# Mutating a nanobody against a four-helix bundle

The surface this nanobody covers is mostly helical, with hydrophobic side chains lying among charged ones and the tip of the protein chain alongside. It belongs to a four-helix bundle protein from the FCB group.

Target sequence: MNKSDFIEVLKQRTKQLAIDVIHMYDKIQKTDATRIIGRQLIRSVTSTAANYRATCIARSQKEFFSKISIVVEEADETLFWLEILKEANFASSETIDPLINETLEILKIMSKARKNAGNN

Starting nanobody: QLQLVESGGGLVQPGGSLRLSCEASGFTNGDYYVYWYRQAPGKQRELVAFISSTISKIYADSVKGRFTISRDNAKNTVYLQMNSLRPEDTAIYYCVTIDLDSDDDPDYWGKGTPVTVSS

Here is the predicted structure of the unmutated complex.
Amino acid sequence: MNKSDFIEVLKQRTKQLAIDVIHMYDKIQKTDATRIIGRQLIRSVTSTAANYRATCIARSQKEFFSKISIVVEEADETLFWLEILKEANFASSETIDPLINETLEILKIMSKARKNAGNN
Amino acid sequence: QLQLVESGGGLVQPGGSLRLSCEASGFTNGDYYVYWYRQAPGKQRELVAFISSTISKIYADSVKGRFTISRDNAKNTVYLQMNSLRPEDTAIYYCVTIDLDSDDDPDYWGKGTPVTVSS
């Protein structure tokens, strides 16, 4: 498979995850707790997408490793906030599990990309 | 062993429809991702559509609104519904997956299913 196709798909996946999380958050009842959690979640999921795009235009292996490391951290934080929303019963499993599962898959892919960059 | 088998190709008139199938085997509990590629004679392979094991679906601009990707996890099968077919859709269609659990992310290709769109 062409690596540029893999990268382009992953750019679109991260962006779409961010959009889907925003739409999910728009449907959640707003309380002091969900507003605080929601701000953190939306920041981290949009940062994941934006930093992955930046990773793809890195000009060196060192820059790539630095930027993909940020992507991994932001994806992991996104997963944490989604889990908090679910475990605190602010969103149903039907609504949130697809987002958690997509975030987990993205985190796995990005963690492997960071590992490969660190080995080189 | 990870295996992908395409079927459903054939000859169809412009404006017609075909549904391609990609049957997967060797995957754990339907946890697999499928890329649909096509290669027209004398052209490079191009990505047509993608479906994740989760919720993501991605389409090439050239097929948006005409092609729909879906999955049936009970049958371990991914479908590509191709509507409003045009002569430029003529190609061999391949389903492809990547083994993300192995080093170097090896890809696995089906044998391909030919699609011909002509009057």

Every structure and binding outcome here comes from computation, with nothing measured. Residues are numbered sequentially along each chain, without an antibody numbering scheme.

The nanobody starts out using all three binding loops (CDR1, CDR2 and CDR3) and part of its framework. Each design mutates the best design so far and is compared with it.

## S56K+I58Q

Q: In CDR2, S56 touches target R13 and hydrogen-bonds to target E102, while I58 rests on target Q12. What do lysine and glutamine do here?

A: The calculation strongly disfavors them. It finds no reliable binding arrangement, so new contacts are unknown. Lysine might suit the target's acidic E102, but it could also be repelled by neighboring R13.

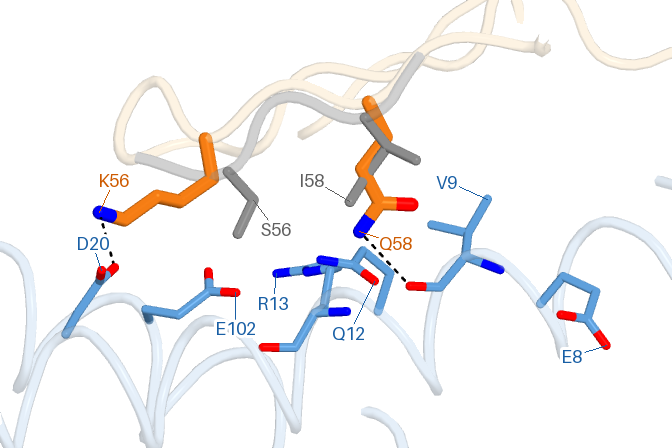
S56K and I58Q near target Q12, R13 and E102, with old side chains gray, new ones orange and target residues blue. Each close-up shows one of several predicted models, with close polar atoms joined by dashes; the text follows the consensus of the predictions, so the two can differ.

## F50Y+T54D+S56V

Q: Binder F50 lies against target V9 and R13, and binder T54 and S56 both hydrogen-bond to target E102. How do tyrosine, aspartate and valine compare?

A: Predicted binding is far worse, and the nanobody's placement is uncertain. Plausibly, aspartate repels target E102 while valine lacks the hydroxyl to bond with it.

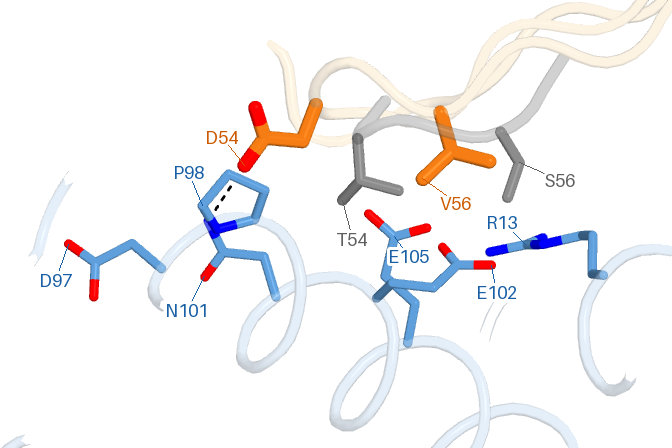
T54D and S56V near target R13, N101 and E102.

## Y33H+Y35D

Q: In CDR1, Y33 contacts target E105, and Y35 covers target M1 and V9. What if they become histidine and aspartate?

A: This design is heavily disfavored, with no dependable model of the complex. One likely cost is putting a charge where an aromatic ring covers hydrophobic side chains.

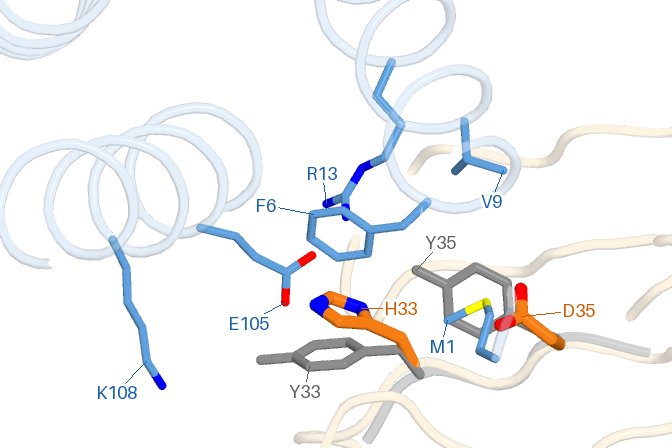
Y33H and Y35D overlaid on the earlier pose, near target M1, V9 and E105.

## F50D+D104W

Q: Aspartate replaces the binder ring on target V9 and R13, and tryptophan replaces CDR3's D104, which has no consistent contact. What follows?

A: The nanobody is predicted to bind far worse and cannot be placed reliably. Aspartate could pair with target R13, but probably cannot replace the ring's broad nonpolar surface.

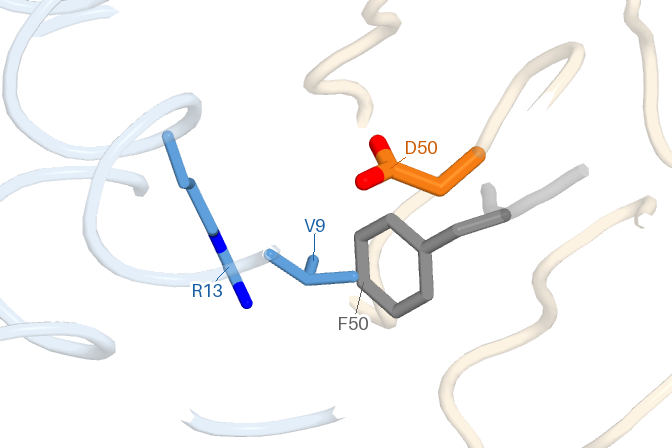
F50D beside target V9 and R13.

## S52D+L100G+S102I

Q: Binder S52 grazes target R13, E102 and E105. In CDR3, L100 meets target I109, and both L100 and S102 make backbone hydrogen bonds with target K112. How does this trio of mutations fare?

A: It is strongly disfavored by the calculation, leaving the contacts unresolved. Aspartate may be unwelcome beside two glutamates, and glycine gives up leucine's hydrophobic bulk.

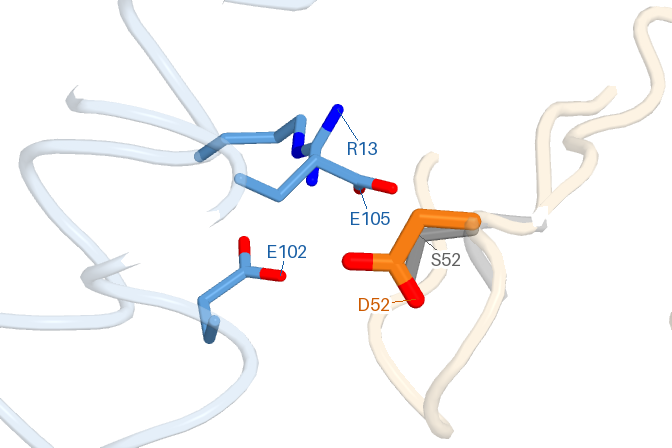
S52D overlaid on the earlier pose, near target R13, E102 and E105.

## S56T+D107I

Q: Binder S56 contacts target R13 and E102, while CDR3's D107 lies against target M1 and hydrogen-bonds to its backbone. What happens with threonine and isoleucine?

A: Predicted binding is worse. T56 keeps serine's contacts, but I107 loses the hydrogen bond and only brushes target M1. That looser hold on the chain's tip is the likelier cause.

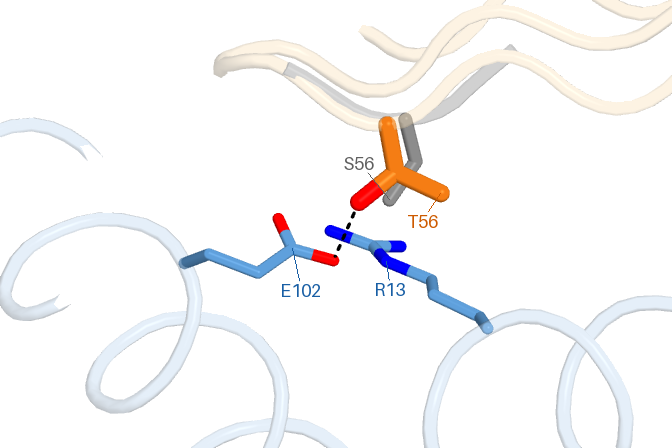
S56T beside target R13 and E102.

## Y35N+S102F+D105E

Q: Binder Y35 covers target M1 and V9, while binder S102 and D105 hold target K112 through a backbone hydrogen bond and a salt bridge. What comes of changing all three?

A: The calculation disfavors this by a wide margin and gives no trustworthy arrangement. Glutamate preserves the charge, so suspicion falls more on the lost tyrosine ring or the bulky new phenylalanine.

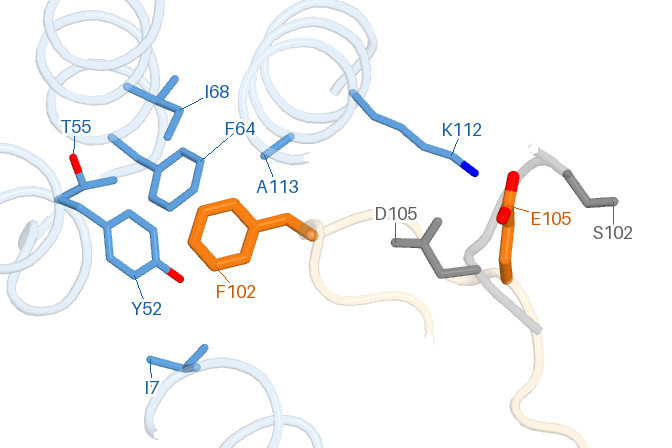
S102F and D105E overlaid on the earlier pose, with target residues including F64, I68 and K112.

## T54K+S102Q

Q: Binder T54 touches target N101 and E102, hydrogen-bonding to the latter, and binder S102 has its backbone bond with target K112. How do lysine and glutamine perform?

A: The pair is predicted to bind worse. Q102 keeps the backbone bond, and K54 touches the same residues without the hydrogen bond. Lysine's length or charge may fit poorly, but the contacts do not settle the cause.

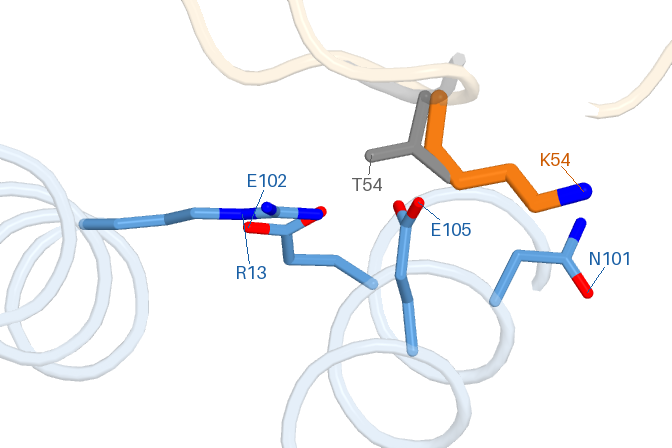
T54K near target N101 and E102.

## N29V+Y32F+Y33M

Q: In CDR1, N29 and Y32 have no lasting target contact, while Y33 leans on target E105. What do valine, phenylalanine and methionine bring?

A: The calculation favors them, making this the best design so far. M33 lightly touches target R13, E105 and I109. Binder W109 gains contact with target M1, and binder D31 is no longer close to the like-charged target E105. These shifts may help, though no single mutation can take the credit.

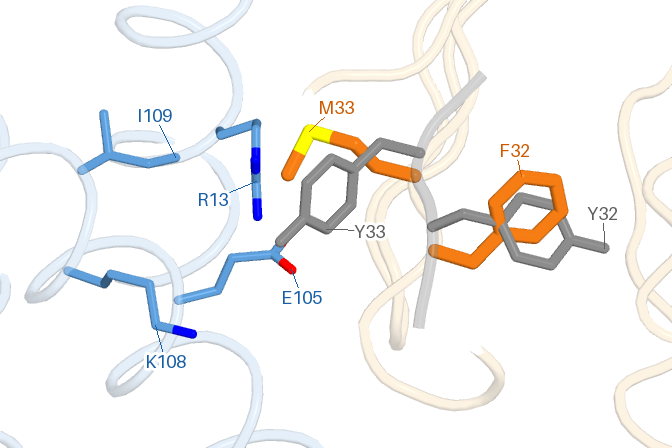
Y32F and Y33M with target R13, E105 and I109.

## Y35L+S56Y+I98W

Q: Binder Y35 and CDR3's I98 together cover target M1, F6 and V9, and binder S56 sits against target R13. What if the first shrinks and the other two grow?

A: Binding is predicted to be much worse, with no credible placement. The new rings may crowd the interface, and leucine may not fill tyrosine's space.

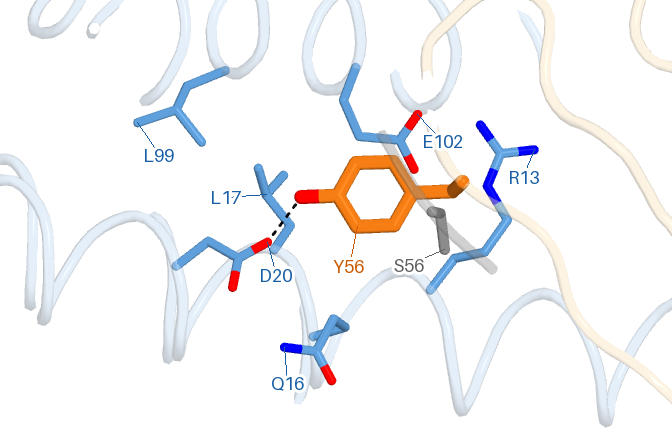
S56Y near target R13, D20 and E102.

## S56R+I58W+L100E

Q: Binder S56 touches target R13, binder I58 meets target V9 and Q12, and binder L100 rests on target I109. How are arginine, tryptophan and glutamate received?

A: They are sharply disfavored, and the modelled complex is unreliable. Arginine beside arginine and a charge against isoleucine are both plausible penalties.

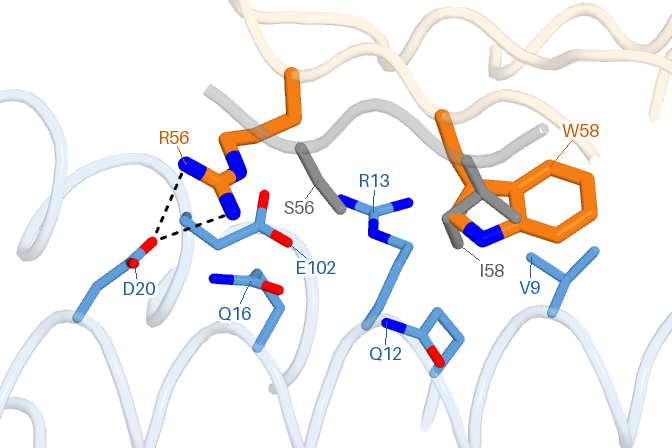
S56R and I58W near target V9, Q12 and R13.

## M33P+T54G

Q: Binder M33 skims target R13, E105 and I109, while binder T54 touches target N101 and hydrogen-bonds to target E102. What do proline and glycine change?

A: This design is predicted to bind worse. P33 settles against target E105, G54 makes only faint contacts, and binder W109 leaves target M1. Proline may strain the CDR1 backbone, though this design alone cannot separate the two mutations.

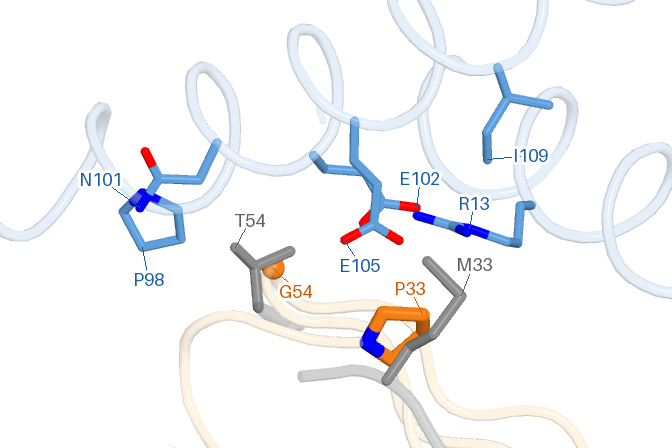
M33P and T54G near target N101, E102 and E105.

## V34I+T54G

Q: Glycine again replaces binder T54 beside target N101 and E102, now with isoleucine at CDR1's V34, which has no regular target contact. What is the result?

A: Predicted binding is better, and this becomes the best design so far. I34 makes no steady contact, and G54 only grazes target P98 and E102, so threonine's hydrogen bond appears dispensable. Binder I55 now reaches target D20, although binder D31 is again near target E105. Glycine may let CDR2 settle differently, or isoleucine may adjust the nanobody's core.

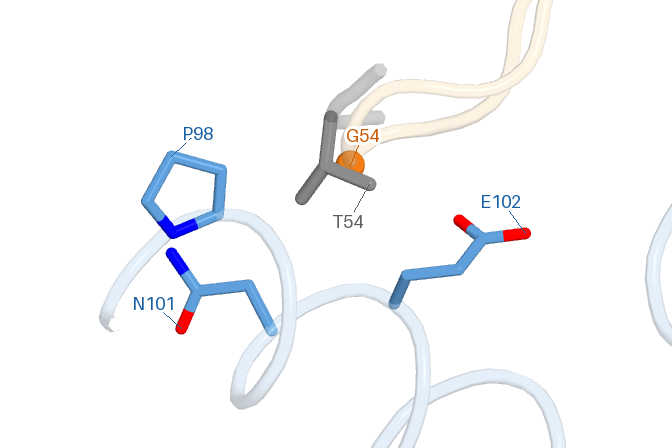
T54G beside target P98, N101 and E102.

## T28A+D107E

Q: CDR1's T28 has no stable target contact, and binder D107 holds target M1. What do alanine and a longer acid do?

A: Predicted binding is essentially unchanged, so neither mutation is kept. E107 preserves both the packing and the backbone hydrogen bond at target M1, which probably explains the tolerance. Shifts elsewhere, including binder M33 settling on target I109, bring no net gain.

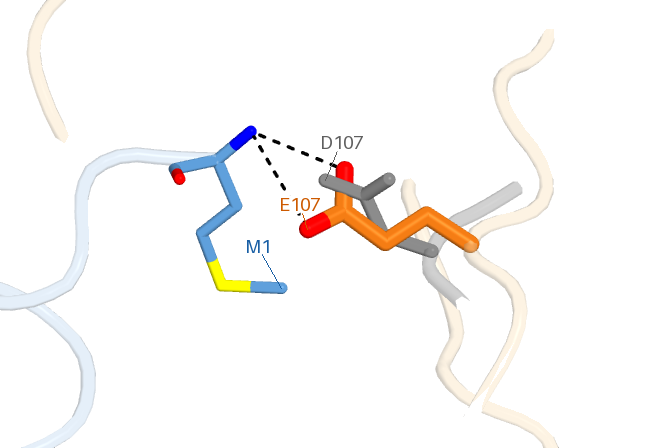
D107E beside target M1.

## F50Y+S53H

Q: Binder F50 lies on target V9 and R13, and CDR2's S53 makes backbone and side-chain hydrogen bonds with target E105. How do tyrosine and histidine compare?

A: The calculation strongly disfavors them and cannot position the nanobody with confidence. Histidine may be too large for serine's place. Tyrosine's extra hydroxyl is also suspect, although F50Y is never tested alone.

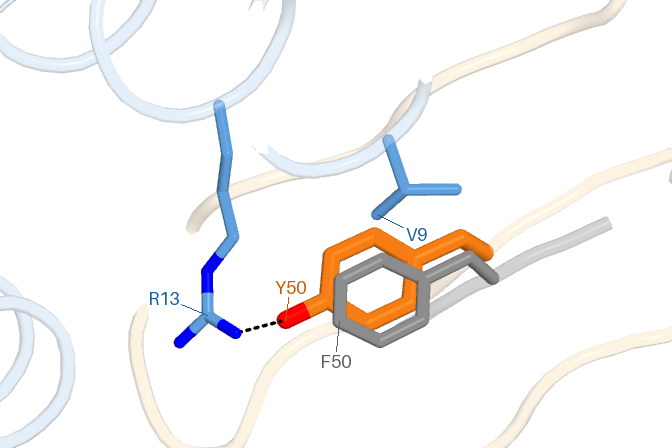
F50Y beside target V9 and R13.

## Y35I+I58D+L100R

Q: Binder Y35 and I58 share target V9, and binder L100 lies against target K108 and I109. What happens with isoleucine, aspartate and arginine?

A: Far worse binding is predicted, with no clear arrangement to inspect. Two hydrophobic side chains become charged, and the arginine may be repelled by target K108 and K112.

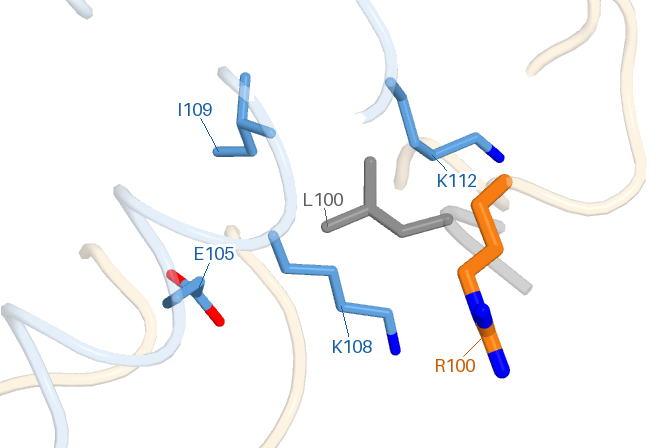
L100R overlaid on the earlier pose, near target K108, I109 and K112.

## M33P+I34M+D107E

Q: Binder M33 brushes target R13, E105 and I109, binder I34 has no steady contact, and binder D107 holds target M1. What if they become proline, methionine and glutamate?

A: The combination is heavily disfavored. P33 contacts target E105, M34 has no steady partner, and E107 keeps its hold. However, binder Y35 loses its packing against target V9, as does framework Y37 against target D5. Since D107E is tolerated earlier, the CDR1 mutations probably disturb these neighboring tyrosines.

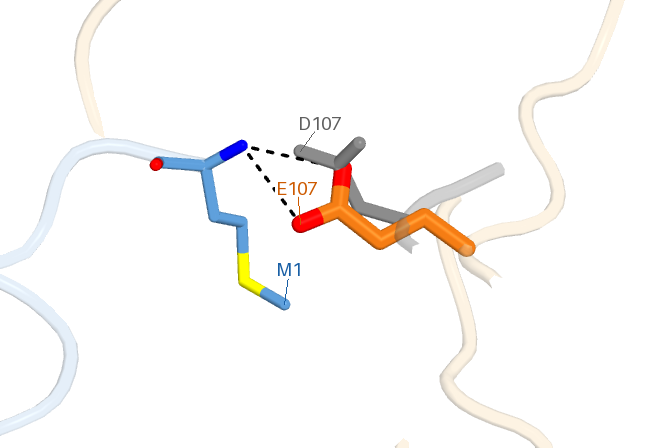
D107E next to target M1.

## S53R+I55H+D107N

Q: Binder S53 hydrogen-bonds to target E105, binder I55 spans target D20, P98 and E102, and binder D107 holds target M1. How do arginine, histidine and asparagine fare?

A: The design is predicted to bind far worse. R53 merely skims target E105, H55 just reaches target P98, and N107 keeps the hydrogen bond without the packing. Binder S56 also loses its bond to target E102. The larger side chains seem to spoil CDR2's close fit, despite arginine's complementary charge.

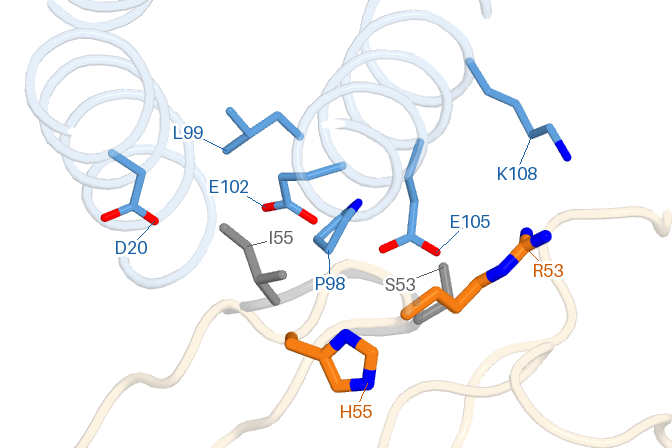
S53R and I55H near target D20, P98, E102 and E105.

## I58N+L100Y+D103E

Q: Binder I58 covers target V9 and Q12, binder L100 meets target K108 and I109, and CDR3's D103 grazes target K112 and N116. What do these three mutations yield?

A: The calculation disfavors them strongly, and their contacts remain uncertain. Asparagine probably sacrifices hydrophobic contact, while tyrosine may not fit leucine's space.

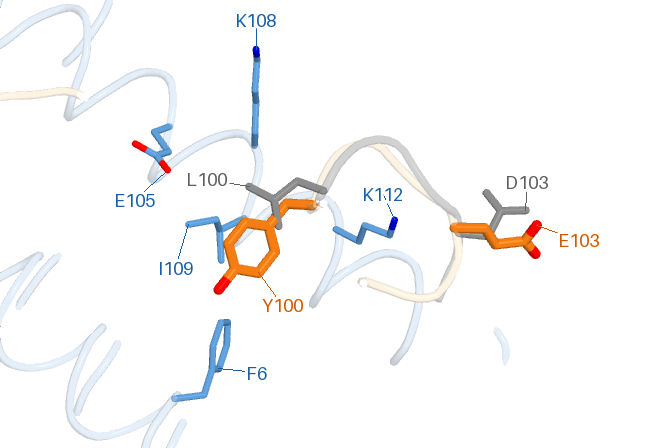
L100Y and D103E near target K108, I109 and K112.

## What this target wants from a binder

The best design overall carries N29V+Y32F+Y33M+V34I+T54G. It is predicted to bind far better than the starting nanobody, with a confidently modelled interface.

Final nanobody: QLQLVESGGGLVQPGGSLRLSCEASGFTVGDFMIYWYRQAPGKQRELVAFISSGISKIYADSVKGRFTISRDNAKNTVYLQMNSLRPEDTAIYYCVTIDLDSDDDPDYWGKGTPVTVSS

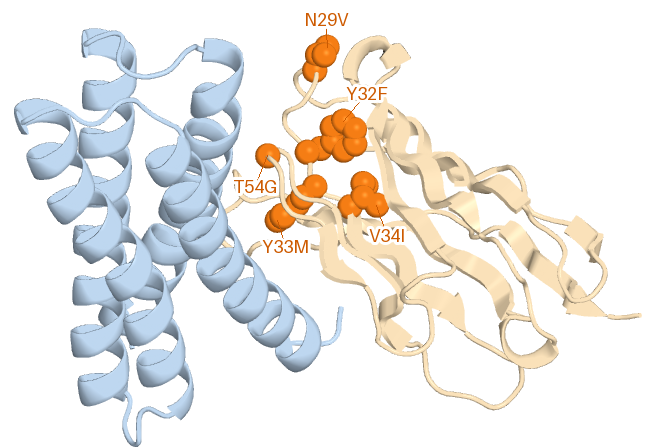
The final complex, with the target pale blue, the binder pale orange and side chains that differ from the start as orange spheres.

The predictions favor hydrophobic cover for target M1, F6 and V9, supplied by the binder's aromatic Y35 and F50 and aliphatic I58 and I98. Framework Y37 and L47 meet target D5 alongside, and binder L100 covers target I109.

Around target E102 and E105, they favor small hydrogen-bonding side chains at binder S52, S53 and S56, with I55 packed next to them. In CDR3, the favored designs keep their acids: D101 pairs with target K108, D105 pairs with target K112, and D107 holds target M1, a job glutamate also appears to do.

The calculation disfavors designs that put charges on the hydrophobic contacts, bulky residues in place of the CDR2 serines, or proline at binder position 33. Because the mutations come in groups, these preferences are inferences. The predicted gains come from adjusting CDR1 and position 54 while leaving the main contact residues in place.